Q: This site mixes greasy side chains with charged ones along a set of helices, so a binder has to cover the first kind without cutting the second off from water or a partner. The target is an RNA polymerase sigma factor from Bacillaceae, and the binder is an 81-residue minibinder.

Target: MSNKEIIREWYSLYADDIYNYLIYYLNDKSDVEDILQEVFIRAIRNLDNFKGNSHPKTWLIQIARNIAIDQSRKQKRLSNLFSKITNKHQTTSLETSFIDNENILELYKNINRLPTKYREIVIMRGILELSTKEVSQITGNKESNINLLFHRAKLKLKENYFEGGSIRNESV

Starting binder: LKKELERYLERQGAVERKMDALLEEGEAIDADGSIDGEERKRRIAAVLFQIGRLDPEYKALQPISFRLKREYLASPDGDDN

Here is the predicted structure of the unmutated complex.
């Protein structure tokens, strides 16, 4: 099977999982489609180097994570330089939501309140249902730490629910 | 098509390397305590101007990216891509 045929098959199978990772992870949803496309373009180039030591979905999420981290780092660096020549912080554009379901909107909101390390674990273990081993391969974190972080992340989500009261009393 | 993919990635990489180098230059100017405040701002603004000039190079990649998406990622009916 050609690399083109393999990547087209993987796009059909896994693009939604990559999309869900990106939309929960990123602060600016306008970039999600562009980053998703970039993931698969890079996968085409690097497919010959993929040795099959991980599931294709795990490898694709790793590519997506690397792109998202790099993009976020560059945006922060640029914003910092702009602040040096003005007396104002650079205003970031407000994220446009693609979430239609009210329950999904509340989950997205609560996940975004988490520190980044907990947020990533919740997305991978809870939303994408990746195994602890798979998350370890993506993040480089030990499996025991991932289990601990996932447990703490669930407790933190519960804490945010009670502190905010927003899920109980707010419409979104 | 394989040649076009390799050319796209090479050009994208070159633009990203220019971006990284300019960011590093601006940060080095900011960190240099020997540059007075007005000169520091002027030099950082010049770096930011050069970063802005990368925008046409990023935009030149869009037609290639669109063709690659259509060729590698499109479904048979094309509605989802």
């Amino acid at each position: 099977m050609s690399n083109k045929e393999i990547i087209r098959e993987w796009y059909s199978l896994y693009a939604d999982d990559i999309y869900n990772y990106l939309i929960y992870y990123l602060n600016d949803k306008s970039d999600v489609e562009d980053i998703l496309q970039e993931v698969f373009i890079r996968a085409i180039r690097n497919l010959d180097n993929f040795k099959g030591n991980s599931h294709p979905k795990t490898w694709l999420i790793q590519i997506a994570r690397n792109i998202a981290i790099d993009q976020s780092r560059k945006q922060k660096r640029l914003s910092n330089l702009f602040s040096k020549i003005t007396n104002k912080h650079q205003t970031t554009s407000l994220e446009t939501s693609f979430i239609d379901n009210e329950n999904i909107l509340e989950l997205y909101k609560n996940i975004n309140r988490l520190p980044t390390k907990y947020r990533e674990i919740v997305i991978m273990r809870g939303i994408l249902e990746l195994s602890t081993k798979e998350v370890s391969q993506i993040t480089g974190n030990k499996e025991s730490n991932i289990n601990l972080l996932f447990h703490r992340a669930k407790l933190k989500l519960k804490e945010n629910y009670f502190e905010g009261g927003s899920i109980r009393n707010e419409s979104v | 098509l394989k040649k076009e993919l390799e050319r796209y990635l090479e050009r994208q990489g070159a633009v990203e390397r220019k971006m990284d180098a300019l960011l590093e230059e601006g940060e080095a100017i900011d960190a240099d305590g020997s540059i007075d405040g007005e000169e520091r701002k002027r030099r950082i603004a010049a770096v930011l101007f050069q970063i802005g000039r990368l925008d046409p190079e990023y935009k030149a990649l869009q037609p290639i990216s669109f063709r690659l998406k259509r060729e590698y990622l499109a479904s048979p009916d094309g509605d989802d891509n």

What kind of evidence is there?

A: Every structure here, and every gain, loss or tie, is a computational estimate rather than a measurement. Each design mutates the running best, which is initially the starting binder.

Q: In the binder, Asp20 forms a salt bridge with the target's Lys74, and Leu23 rests against its Lys74, Arg77 and Leu78. Does D20E+L23M show enhanced predicted affinity over the running best?

A: No, comparable, so neither mutation is kept. Glu20 pairs with the target's Arg77 instead, and Met23 rests on that arginine alone. New salt bridges from the binder's Lys69 may offset the lost contacts.

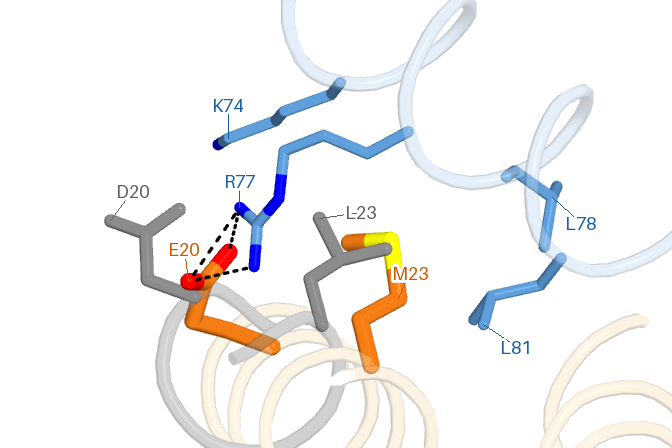
D20E and L23M beside the target's Lys74, Arg77, Leu78 and Leu81, with old side chains in gray, new ones in orange and target residues in blue. Each close-up shows one of several predicted models, with close polar atoms joined by dashes; a bond that most other predictions lack is treated as absent in the text.

Q: The binder's Ile44 lies against the target's Leu81, Lys84 and Ile85, while its Arg70 has no steady partner. Can you tell me whether I44V+R70A damages the interface?

A: No, predicted binding likely holds, and the running best stays. Val44 lets go of Lys84 but still covers Leu81 and Ile85, which probably preserves the useful hydrophobic contact. Ala70 only grazes the target's Gln37.

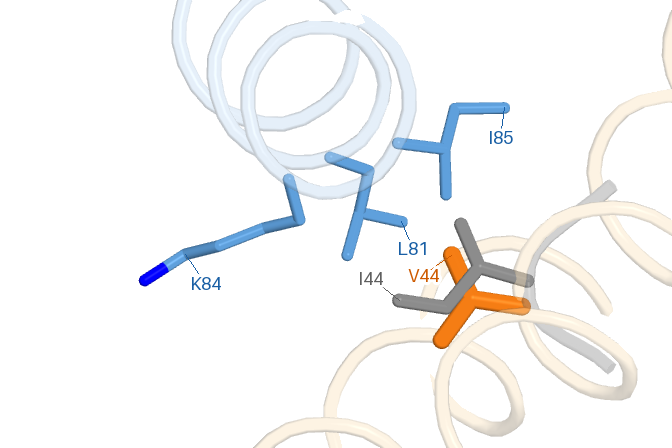
I44V with the target's Leu81, Lys84 and Ile85.

Q: The binder's Tyr72 leans on the target's Lys4. Is Y72H expected to be a worse binder than the running best?

A: Yes, it is predicted to bind worse and is dropped. His72 finds no lasting contact, and the binder shifts on the target. The larger tyrosine ring probably steadies this end of the interface by lying along the lysine's carbon chain.

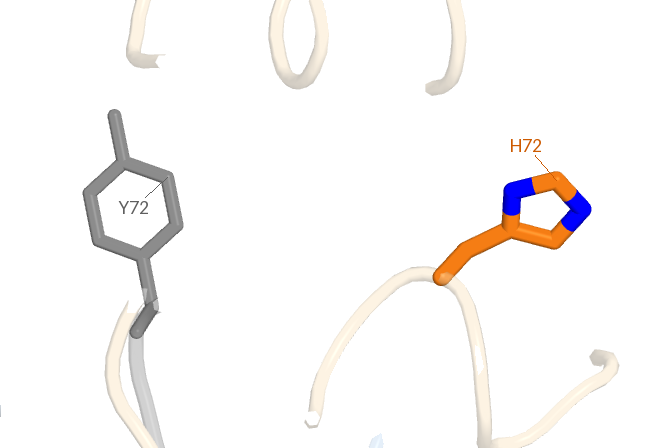
Y72H, with the old binder laid onto the new pose and no target residue close enough to draw.

Q: The binder's Glu24 just brushes the target's Arg77. Is predicted binding better after E24K, or not?

A: Not better; essentially unchanged, so it is set aside. Lys24 also just brushes Arg77. This position seems too peripheral for a charge reversal to matter much.

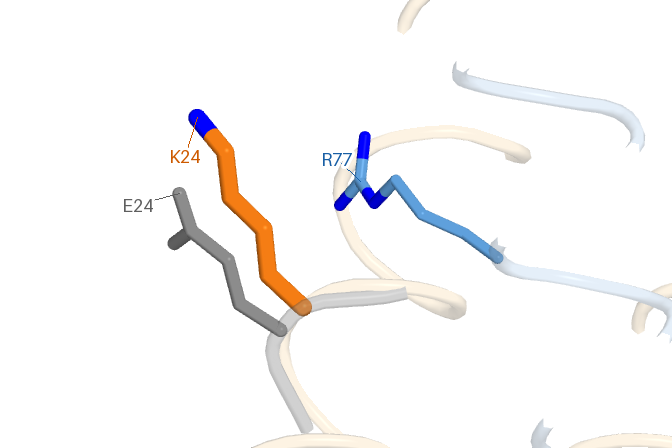
E24K near the target's Arg77.

Q: The binder's Gln12 hydrogen-bonds to the target's Glu38, its Leu48 sits against Leu81, Phe82 and Ile85, and its Glu71 skims Arg8. Does Q12W+L48M+E71S show enhanced predicted affinity?

A: No, diminished, and it is discarded. Met48 keeps the leucine's partners, but Trp12 and Ser71 make no steady contact. Losing the glutamine's hydrogen bond may contribute, though the three effects cannot be separated.

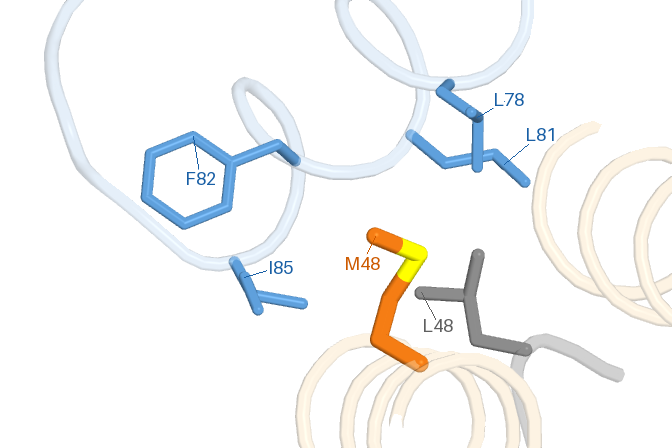
L48M among the target's Leu78, Leu81, Phe82 and Ile85.

Q: The binder's Leu5 touches the target's Ile44, its Glu27 pairs with Arg77, and its Leu48 meets the same hydrophobic patch as before. Does L5V+E27Q+L48M damage the interface?

A: Yes, predicted binding likely suffers, so the running best stays. Val5 falls short of the target, Gln27 trades the salt bridge for a hydrogen bond and packing against Arg77, and Met48 adds the target's Leu78. The first two are plausible costs, but L48M is shared with the previous design and cannot be cleared.

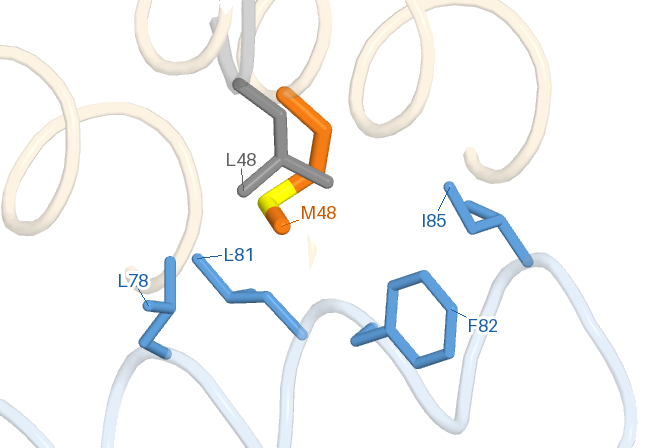
L48M with the target's Leu78, Leu81, Phe82 and Ile85.

Q: The binder's Gln12 bonds to the target's Glu38, its Leu73 nestles against Tyr11 and Phe40, and its Ala74 grazes Arg8. Is Q12D+L73E+A74Y expected to bind worse than the running best?

A: Yes, the prediction is far worse, and it is dropped. None of the new side chains holds a contact, and the binder moves. Asp12 may be repelled by Glu38, and Glu73 brings a charge to where leucine met aromatic rings, but no single mutation can be blamed.

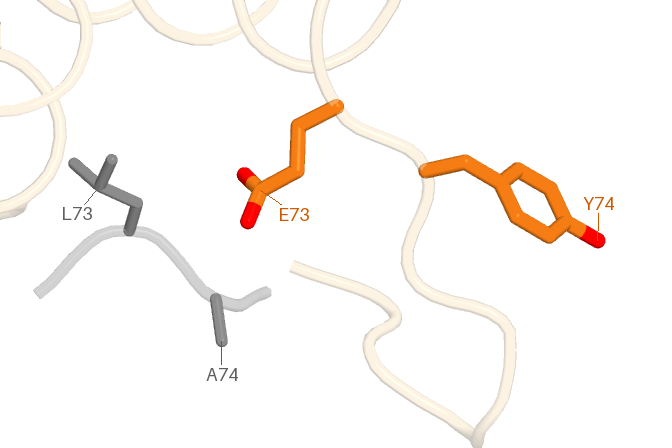
L73E and A74Y, with the old binder laid onto the new pose and no target residue close enough to draw.

Q: The binder's Glu27 pairs with the target's Arg77, and its Lys69 lies along Gln37. Is predicted binding better after E27D+K69F, or not?

A: Better, yes, and this becomes the running best. Asp27 keeps the salt bridge, while Phe69 settles against the target's Phe40, Ile41 and Ile44. A ring probably suits that greasy surface better than a charged lysine does, although this pair alone cannot assign the credit. The binder's Ser75 also gains hydrogen bonds to the target's Lys4.

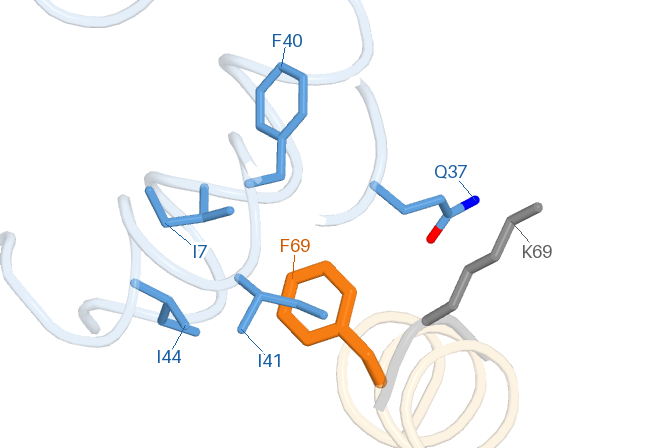
K69F with the target's Ile7, Gln37, Phe40, Ile41 and Ile44.

Q: In that design, the binder's Lys2 and Ser65 have no steady partner, and its Glu24 brushes the target's Arg77. Does K2S+E24A+S65I show enhanced predicted affinity?

A: Yes, enhanced, and all three are carried forward. Ser2 stays free, Ala24 skims Arg77, and Ile65 skims the target's Ile41. The binder's Leu1 now reaches the target's Ile44, while its Asp77 loses salt bridges to Lys4 and Arg8. These contacts do not clearly explain the gain, though alanine and isoleucine may stabilize the binder's helices.

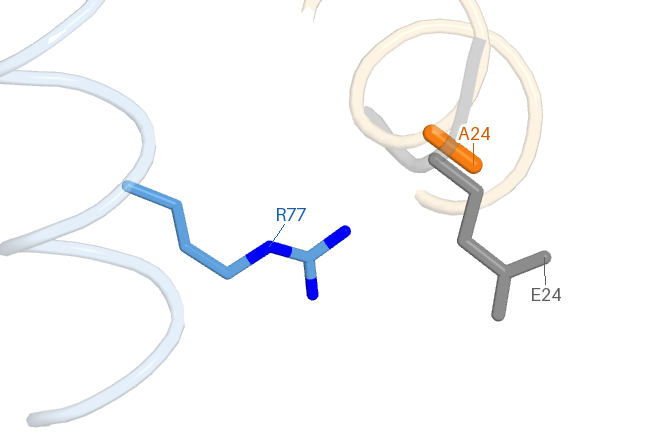
E24A near the target's Arg77.

Q: The binder's Asp30 hydrogen-bonds to the target's Asn80 and pairs with Lys84, and its Ile51 touches Leu78. Would you expect D30L+I51L to damage the interface?

A: No, predicted binding likely holds, but neither is kept. Leu30 lies against the target's Asn80, Leu81 and Lys84, while Leu51 only grazes Leu78. Nonpolar contact may make up for the lost polar bonds.

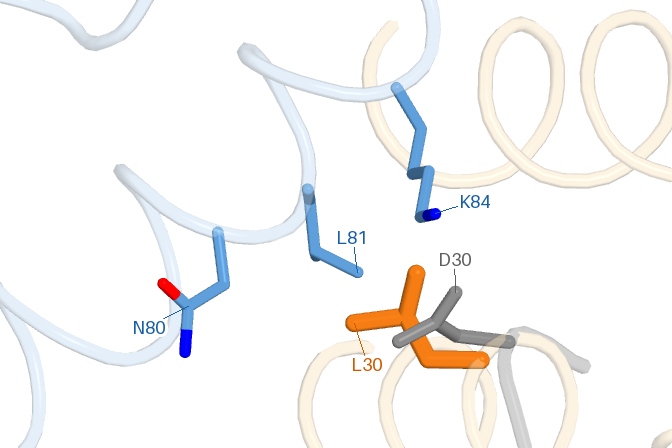
D30L with the target's Asn80, Leu81 and Lys84.

Q: The binder's Phe69 now rests on the target's Phe40 and Ile41. Is F69K expected to bind worse than the running best?

A: Yes, it is predicted to bind worse, so phenylalanine stays. Lys69 touches the target's Gln37 and Ile41 and forms a salt bridge with Glu38, but leaves Phe40. The binder's Leu9 also loses its hold on the target's Ile41 and Arg45. This lone mutation suggests that hydrophobic cover is worth more here than an ion pair.

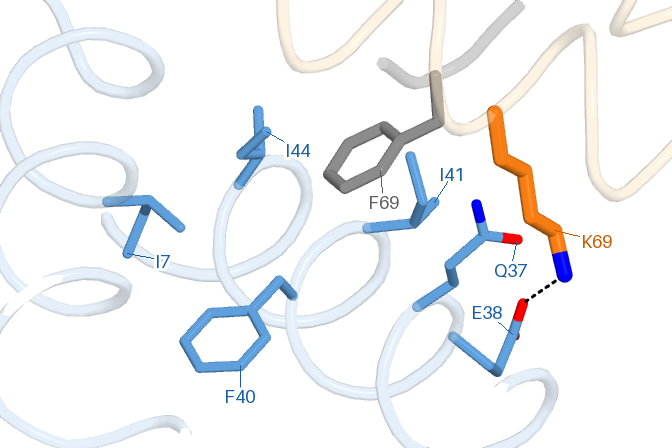
F69K with the target's Gln37, Glu38, Phe40 and Ile41.

Q: The binder's Asp27 pairs with the target's Arg77, its Arg53 has no steady partner, and its Phe69 covers Phe40 and Ile41. Is predicted binding better after D27E+R53I+F69K, or not?

A: It is worse, and the design is dropped. Glu27 keeps the salt bridge and adds the target's Leu81, Ile53 stays out of contact, and Lys69 again swaps Phe40 for Gln37 and Glu38. F69K alone could account for the decline, and the other mutations do not rescue it.

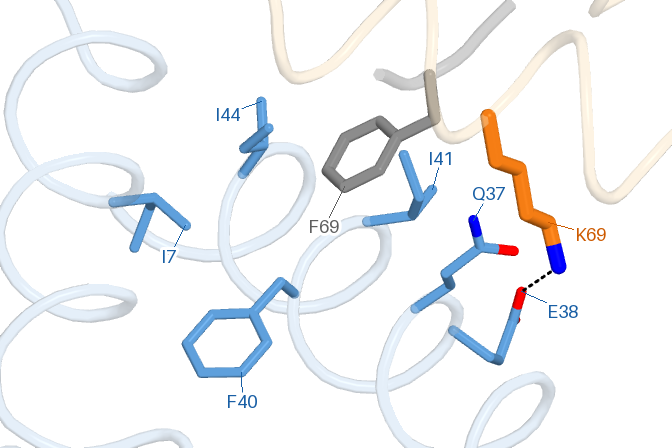
F69K beside the target's Gln37, Glu38, Phe40 and Ile41.

Q: The binder's Asp30 holds the target's Asn80 and Lys84, and its Ser75 hydrogen-bonds to Lys4 and, through a backbone bond, to Arg8. Does D30L+S75Q show enhanced predicted affinity?

A: No, comparable, so the running best stands. Leu30 repeats its earlier contacts, and Gln75 loses the bond to Lys4 but keeps the one to Arg8. Neither original side chain appears essential.

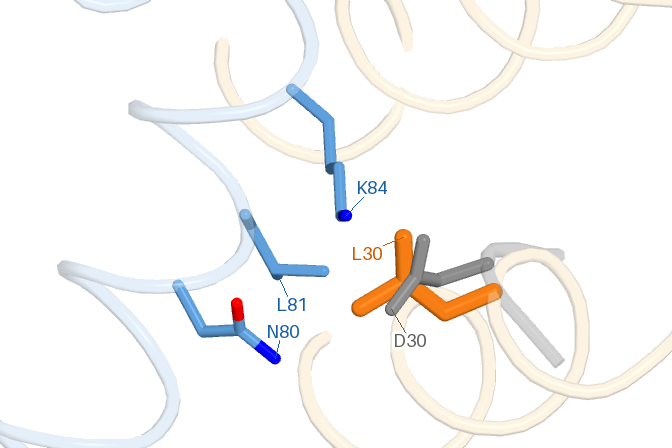
D30L beside the target's Asn80, Leu81 and Lys84.

Q: The binder's Leu1 lies against the target's Ile44 and Arg45, its Asp30 holds Asn80 and Lys84, and its Asp77 brushes Lys4. Does L1K+D30F+D77E damage the interface?

A: Yes, predicted binding suffers badly, and the design is discarded. No reliable arrangement of the complex emerges, so there are no new contacts to read. Lys1 might be repelled by Arg45, or Phe30 might be too bulky where leucine fits, but both are guesses.

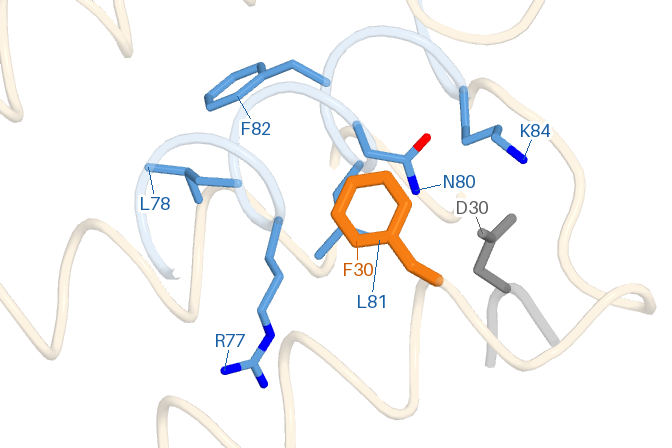
D30F laid onto the earlier design's pose, with the target's Arg77, Asn80, Leu81 and Lys84.

Q: The binder's Asp77, in a loop, makes only that glancing contact with the target's Lys4. Is D77P expected to bind worse than the running best?

A: No, it is predicted to bind about the same and is not kept. Pro77 just skims the target's Glu5. The loop probably contributes too little here for the lost charge to matter.

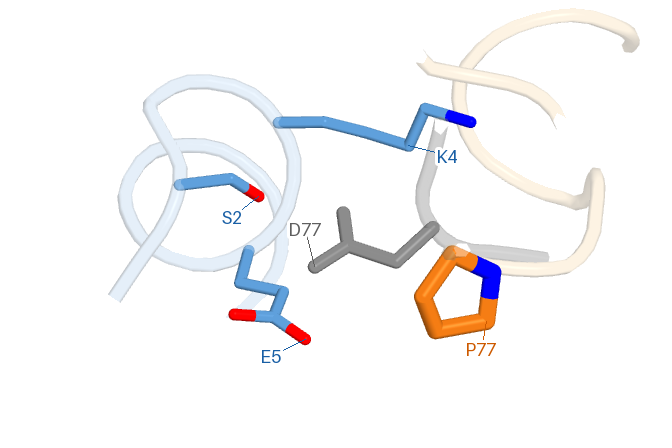
D77P near the target's Ser2, Lys4 and Glu5.

Q: The binder's Pro63, in its second helix, has no steady contact with the target. Is predicted binding better after P63A, or not?

A: Better, yes, and it becomes the running best. Ala63 makes no contact either, so the effect is presumably indirect. Proline lacks the backbone hydrogen that a helix uses for bonding, and alanine may steady the stretch carrying the binder's Phe66 and Phe69.

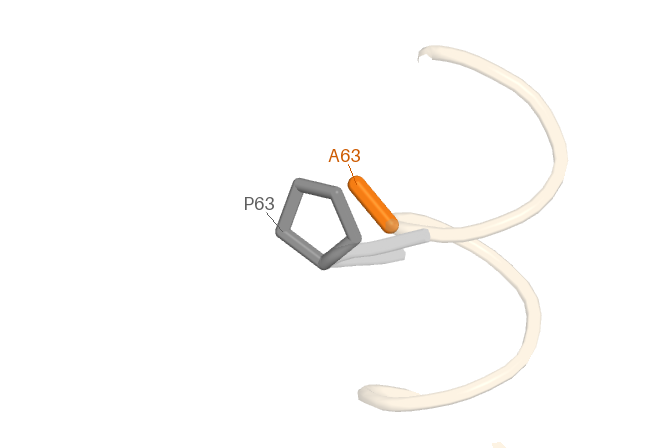
P63A, with no target residue close enough to draw.

Q: The binder's Glu16 forms a salt bridge with the target's Lys74, and its Gly78 has no steady partner. Does E16Q+G78Y show enhanced predicted affinity?

A: No, comparable, so neither is kept. Gln16 only brushes Lys74, and Tyr78 stays free. The binder's Asp20 also pairs with that lysine, which may make one salt bridge expendable.

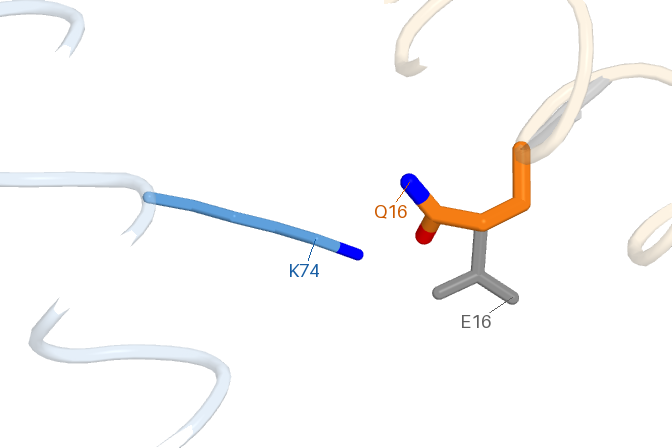
E16Q near the target's Lys74.

Q: Which design is best overall?

A: The one carrying K2S+E24A+E27D+P63A+S65I+K69F. It is predicted to bind far better than the start, with a confidently modelled interface.

Final binder: LSKELERYLERQGAVERKMDALLAEGDAIDADGSIDGEERKRRIAAVLFQIGRLDPEYKALQAIIFRLFREYLASPDGDDN

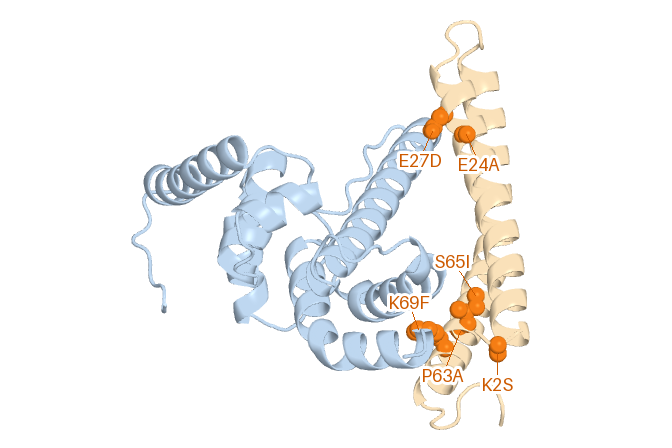
The whole final complex, with the target in pale blue, the binder in pale orange and side chains that differ from the start as orange spheres.

Q: What does this target want from a binder?

A: The predictions favor covering two hydrophobic patches. The target's Phe40, Ile41 and Ile44 take phenylalanine at binder position 69, supported by the binder's Leu1, Leu9, Phe66 and Tyr72, with that tyrosine also lying along the target's Lys4. The target's Leu78, Leu81, Phe82 and Ile85 take aliphatic side chains at binder positions 23, 44 and 48.

Acids at binder positions 16, 20, 27 and 30 meet the target's Lys74, Arg77 and Lys84, though those at 16 and 30 appear replaceable. Away from the target, alanine is favored over proline at binder position 63.

The clearest things to avoid in the binder are lysine at 69 and histidine at 72. Charges replacing its Leu1 or Leu73 are suspect too, although they appear only alongside other mutations.